Designing a minibinder against a DUF2867 domain-containing protein from Zoogloea sp.

Target sequence: MKKPIPPSSLLIPAMPAGAWQHSCRLPLPVGEHSIDCVVDAFFAASPPWLKALVALRDKLVGPFGLRRMAGAASGVFRPIARSRREVVLGEDDSHLDFRTSLLILAEPDGKHLVVSTWVRPHNALGRGYLALVGPLHRMIAPVIARAIVRRLAAGARDA

Starting binder: NILLKLILFTFLIFFIISLLMYFEFGEEAGYPLEEFEEDMEDIFDVLDGLGSPEARRLVRFEKRSFRRFKRLYRRRRRR

Backbone model:
């Protein structure tokens, strides 16, 4: 059974009806966690092959003025919104829009890290891409979420 | 048709990667096999929509490979 994106998430107001979505959540270790540390851990948790794919993308679009786009996307994902406990990242393009949220959610059984994404395709190419990448996202996002939590646990010792 | 071949090669590569990653990470990700089956069927539908004989051959290959994958995955999960 798929977990819904939390209703309190900053993703909800702008989420298109019927958008592809994925959400996963993991318990956070006991202690205080800042959203800035979560975001830092998220970018540090990126697998090397994902970094290679981003580099390949940059190489393919570089001749078309990517310098300007690269400056705008310097953090890989553009910051869209934030609060004390949530950061929303994302991009829009001609084939699809996507948003990813990193949220520290307080629940009755403790705090959780929630990683959520929605995607809105604009055309057949966007829909085809989403069909290919969607299963990979469903597998990778929880793995990355676990890596984030591990880094937060290690960083709690102020290492 | 070179464009068609590139598209089909991309689908094949993503199919293989999806199976390998699901085998390794599917349980950890909390990603039920039934949902993975549904997602794979969506991919097969996209390929069928291309309408070419090459795409249909790829769909038949991937469906056959996926049935074998599911048998192997279920056997491993049974301990």

The site is a largely hydrophobic, helical surface of the target, including Leu132, Pro135, Leu136, Met139 and Val143, with charge supplied by Arg138 and Arg146. The binder lays its first two helices and their connecting loop against it. All structures here are computed, and each effect reflects how a prediction rates the interface, not a measurement. Every step modifies the reference, meaning the best design so far. Replacements are always in the binder, and target residues are identified as such.

1. Phe14Gln/Tyr22Phe is predicted to impair binding severely. In the reference, Phe14 rests on target Leu132 and Leu136, and Tyr22 on target Met139. The variant has no reliable pose. A polar amide among leucines is a plausible cause, though the lost tyrosine hydroxyl may also matter.

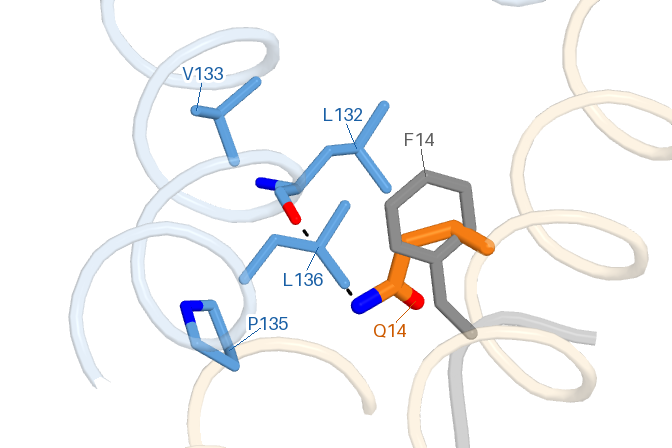
Phe14Gln near target Leu132 and Leu136, with the old side chain gray, the new one orange and target residues blue. Dashes in these pictures mark polar contacts in a single prediction; only those that persist from model to model count as bonds in the text.

2. Ile17Arg/Glu35Ala brings a large predicted loss. Ile17 grazes target Leu136, and Glu35 lies against target Lys2. The variant cannot be placed with confidence, perhaps because arginine carries a charge toward a nonpolar surface.

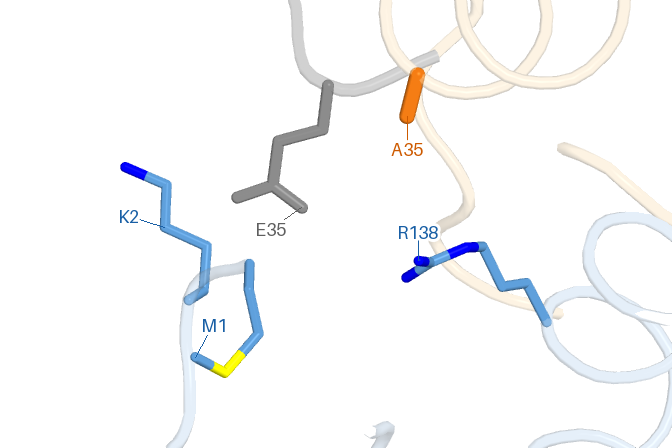
Glu35Ala near target Met1, Lys2 and Arg138.

3. Phe14Met/Glu28Asp is predicted to be harmless. Methionine keeps the contacts with target Leu132 and Leu136, suggesting that a flexible hydrophobic chain can substitute for the ring. The shorter Asp28 gives up the salt bridge and backbone hydrogen bond to target Arg146. Meanwhile, binder Ile17 and Met21 settle onto target Leu136, and Met21 leaves target Ile140. The starting design remains the reference.

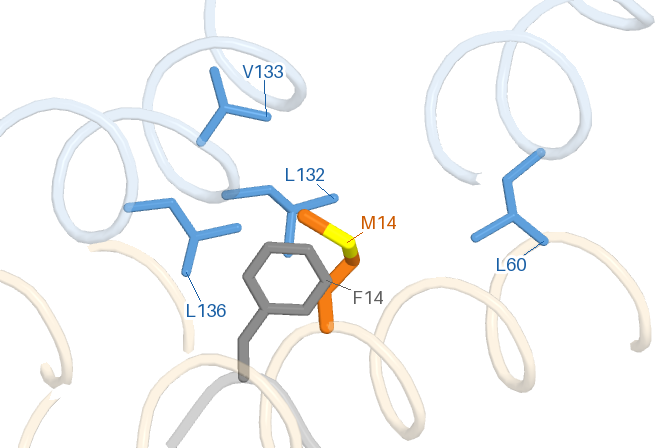
Phe14Met among target Leu60, Leu132, Val133 and Leu136.

4. Phe25Met/Ala29Phe is expected to hurt badly. Phe25 covers target Val143, while the small Ala29 sits against target Met139 and Pro142. No dependable pose emerges for the variant. A ring may not fit where a methyl group did, although either replacement could be responsible.

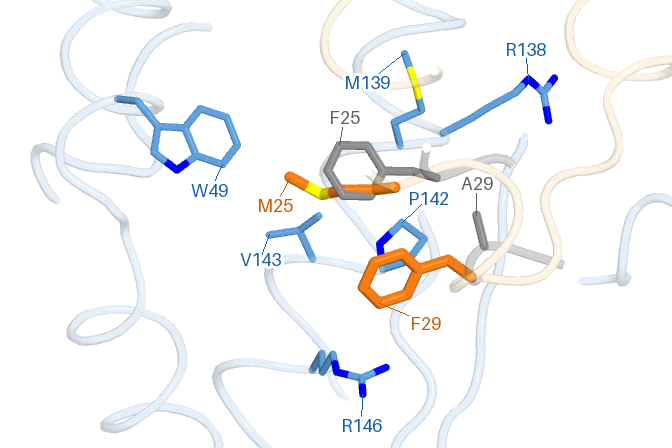
Ala29Phe and Phe25Met near target Trp49, Met139, Pro142 and Val143.

5. With Glu28Asp/Ala29Tyr, the binder is predicted to bind far more weakly. Its placement by target Met139, Pro142 and Arg146 becomes uncertain. Since Asp28 is tolerated in step 3, suspicion falls on Tyr29 and again suggests crowding.

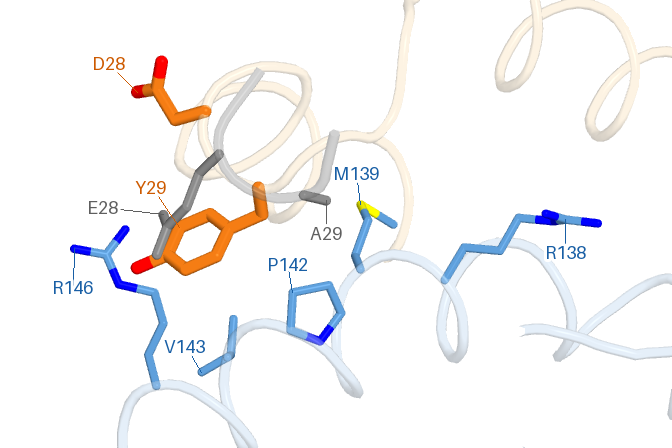
Ala29Tyr and Glu28Asp near target Met139, Pro142 and Arg146.

6. Asp42Tyr/Ile43Gln is predicted to improve binding. Asp42 has no lasting contact, whereas tyrosine packs against target Ala131. Gln43 preserves isoleucine's packing on target Ala131 and Leu132 and adds a hydrogen bond to the Ala131 backbone. Elsewhere, binder Ile13, Phe14 and Ile17 gain contacts with target Leu60, Arg57 and Leu136 respectively, while binder Asp39 and Met40 leave target Pro135. Added packing and the hydrogen bond could both contribute. This variant becomes the reference.

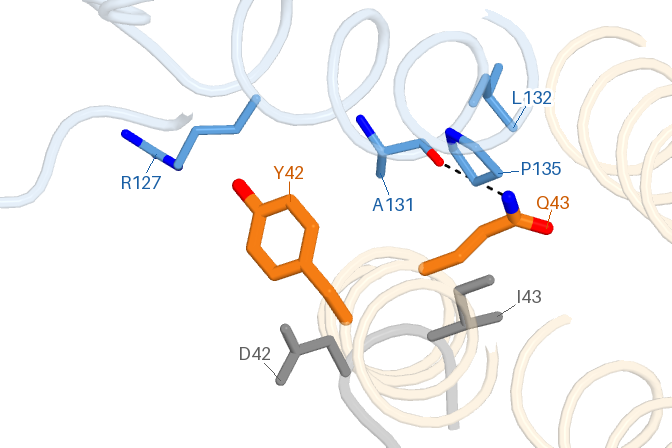
Ile43Gln and Asp42Tyr near target Arg127, Ala131, Leu132 and Pro135.

7. Leu3Met/Glu24Ile gives a predicted gain. Methionine lies against target Phe64, as leucine does, and position 24 has no steady partner in either form. The contacts do not explain the difference. Both replacements join those of step 6 in the new reference.

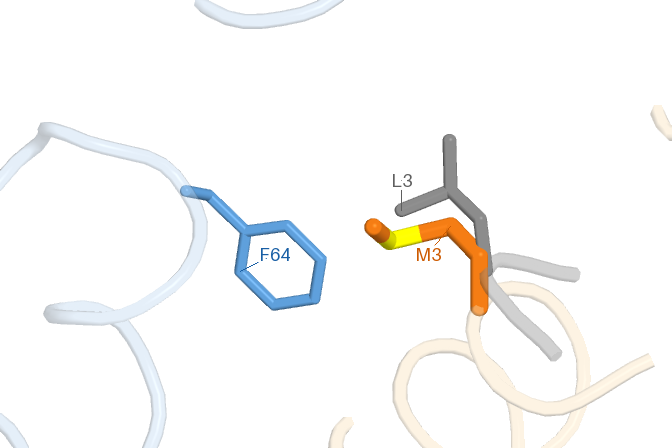
Leu3Met beside target Phe64.

8. Leu6Lys/Leu12Asp leaves predicted binding about the same. Lys6 only brushes target Phe64, against which leucine packs, and position 12 stays clear of the target. These positions appear to accept charge. The reference stands.

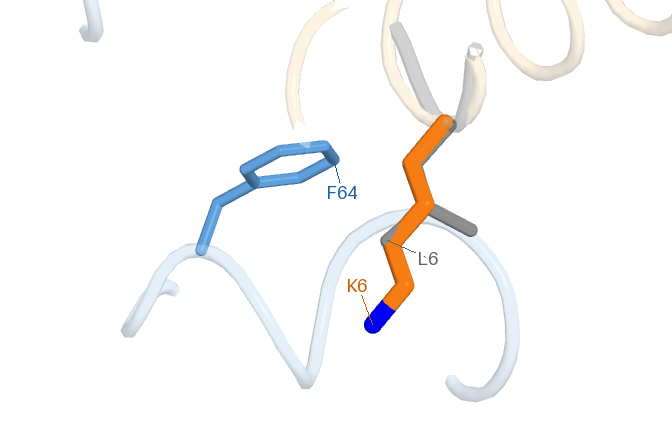
Leu6Lys beside target Phe64.

9. Ile13Val/Asp48Glu is expected to make little difference and is not kept. Valine, also branched and nonpolar, still reaches target Leu60. Neither acid at position 48 holds a contact.

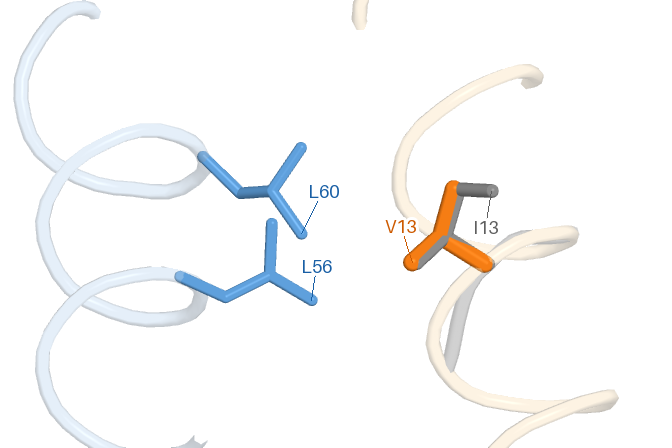
Ile13Val near target Leu56 and Leu60.

10. Ile13Leu/Phe36Asp is predicted to be very harmful. Ile13 meets target Leu60 and Phe36 covers target Pro135, but the variant's position is unresolved. Leucine is a conservative change, so the likelier cause is trading an aromatic ring on proline for a carboxylate that prefers water.

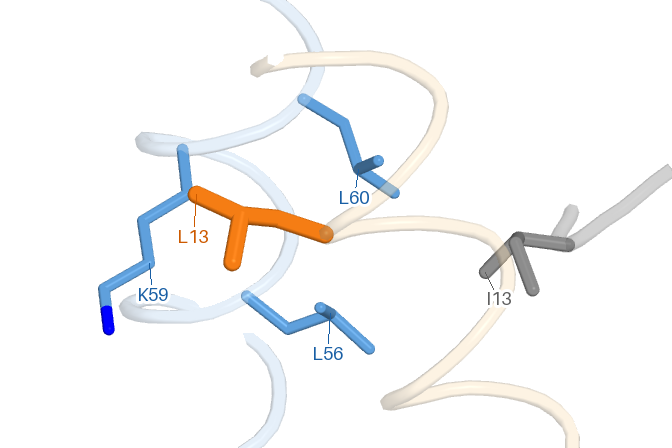
Ile13Leu, laid onto the earlier design's pose, near target Leu56, Lys59 and Leu60.

11. A large predicted loss follows Phe14Trp/Tyr31Ile. Trp14 retains target Leu132 and Leu136 but loses phenylalanine's contacts with Arg57 and Leu60. Ile31 keeps target Arg138 and Met139 but misses Pro135. Binder Met3 and Ile7 also leave target Phe64, and binder Phe9 leaves target Leu60. New polar contacts, including salt bridges to target Arg138 and Lys2, apparently cannot compensate. The bulkier indole may displace the first helix, though Ile31 could share the blame.

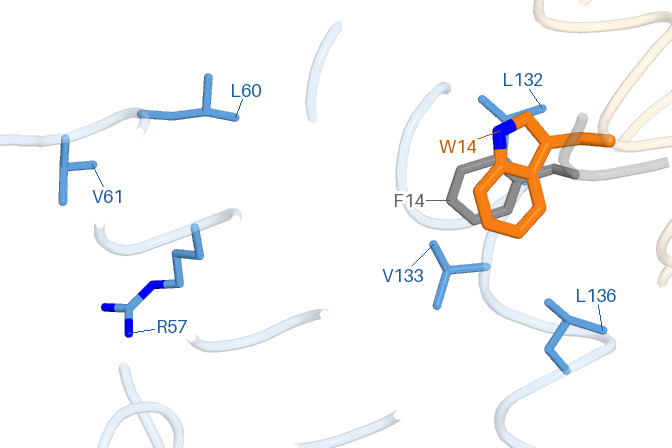
Phe14Trp among target Arg57, Leu60, Leu132 and Leu136.

12. Ile13Val/Val59Ala is predicted to be neutral, so the reference is unchanged. Valine again maintains contact with target Leu60. Position 59, in the binder's third helix, has no steady target contact before or after.

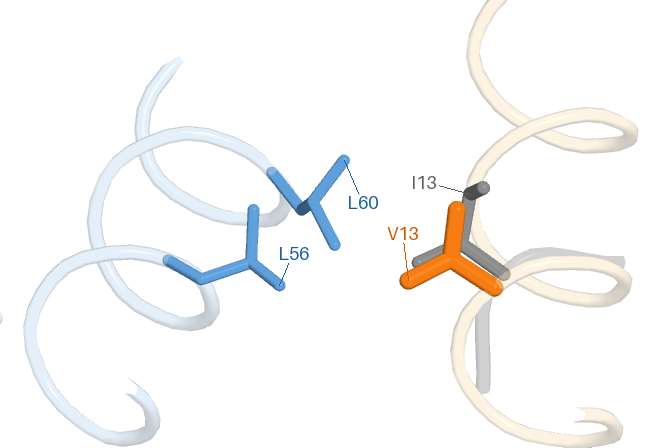
Ile13Val beside target Leu56 and Leu60.

13. Phe11Lys/Glu35Tyr produces no clear change in predicted binding and is set aside. Lysine still packs against target Leu132, presumably through its hydrocarbon stem. Position 35 switches from target Lys2 to Met1. Binder Asp39 and Met40 regain target Pro135, while binder Gln43 loses target Leu132. Tolerance at position 35 further implicates Arg17 in step 2.

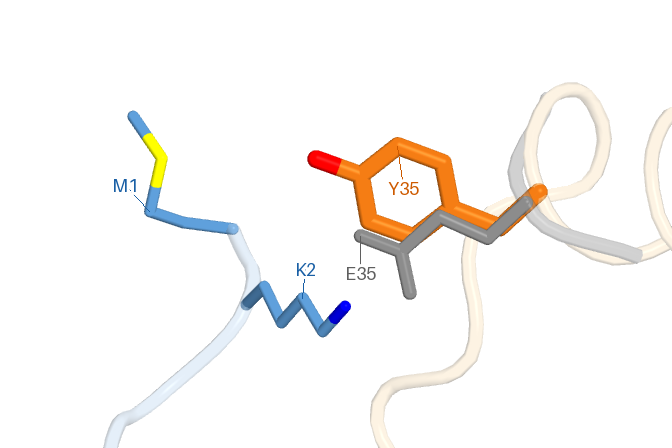
Glu35Tyr near target Met1 and Lys2.

14. Phe25Trp/Glu35Gln is expected neither to help nor to hurt. Tryptophan loses phenylalanine's contacts with target Trp49 and Val143, and Gln35 moves from target Lys2 to Arg138. The first helix also releases target Leu60, while the second gains packing on target Leu130, Pro135 and Arg138. These shifts may offset one another. The reference stays.

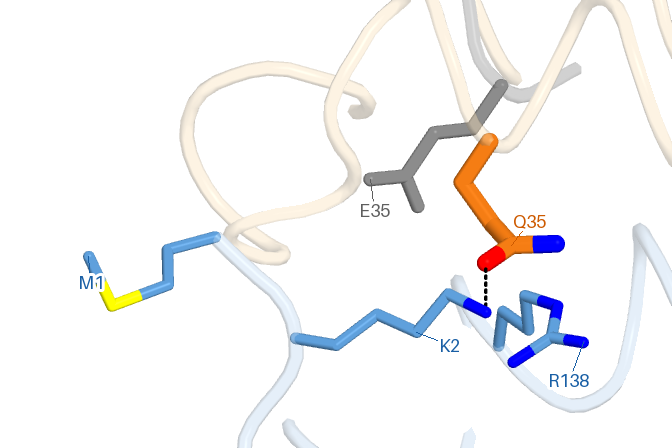
Glu35Gln near target Met1, Lys2 and Arg138.

15. Predicted binding holds steady with Phe9Ile/Val46Asn, which is not carried forward. Ile9 lacks phenylalanine's contact with target Leu60. Asn46 packs against target Ala131, where valine only skims Gly128 and Ala131. Neither position appears decisive.

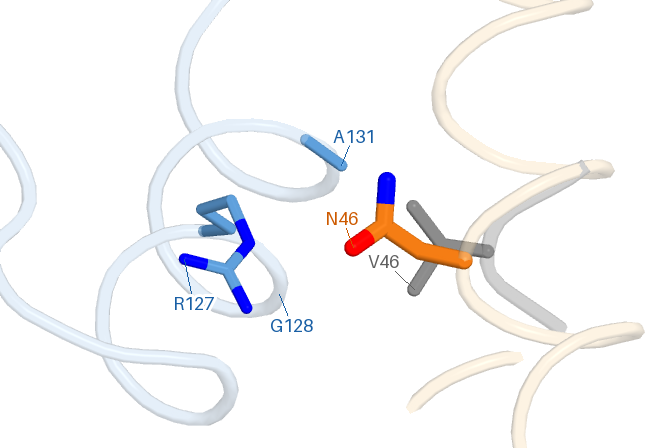
Val46Asn near target Arg127, Gly128 and Ala131.

16. Phe14Thr/Gln43Asn is predicted to impair binding greatly. Threonine reaches only target Leu132, losing Arg57, Leu60 and Leu136. Asn43 keeps the hydrogen bond to the backbone of target Ala131 but falls short of Leu132. Binder Phe9, Ile17 and Phe25 also lose contacts. Both side chains shrink, and the gap left at position 14 seems the likelier cause.

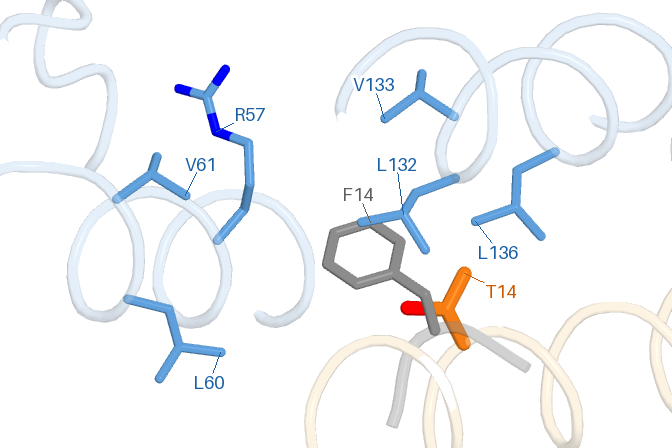
Phe14Thr among target Arg57, Leu60, Leu132 and Leu136.

The best design is the reference from step 7, carrying Leu3Met/Glu24Ile/Asp42Tyr/Ile43Gln. It has a confidently modelled interface and is predicted to bind much more tightly than the starting binder.

Final binder: NIMLKLILFTFLIFFIISLLMYFIFGEEAGYPLEEFEEDMEYQFDVLDGLGSPEARRLVRFEKRSFRRFKRLYRRRRRR

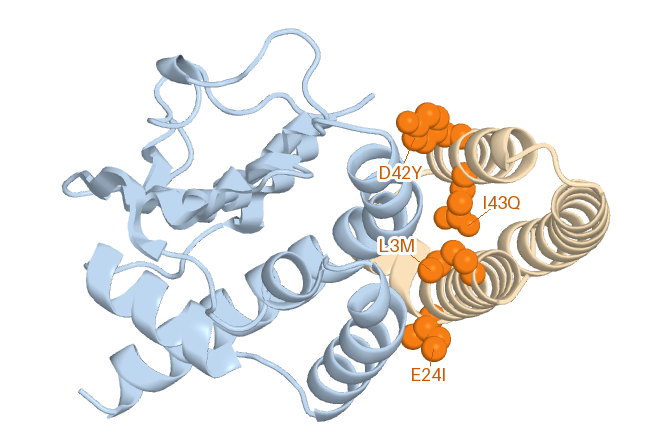
The final complex, with the target pale blue, the binder pale orange and side chains that differ from the start as orange spheres.

The predictions favor a long hydrophobic face on the binder's first helix, although paired replacements make each position's role an inference. Position 14 appears central, suiting phenylalanine or methionine against target Leu132 and Leu136. Nonpolar Ile17 and Met21 extend this face over target Leu53, Leu136 and Met139, while isoleucine or valine at 13 meets target Leu60 and Met3 meets target Phe64. Small Ala29 fits beside target Met139 and Pro142, and aromatic Tyr31 and Phe36 cover target Pro135. At target Ala131, the favored pair is Tyr42 with Gln43, combining packing with a backbone hydrogen bond.

Positions 6, 9, 11 and 35 look more permissive, and the salt bridge to target Arg146 seems dispensable. The predictions argue against polar or oversized side chains at 14, charge at 17 or 36, rings at 29, and possibly the loss of the ring at 31.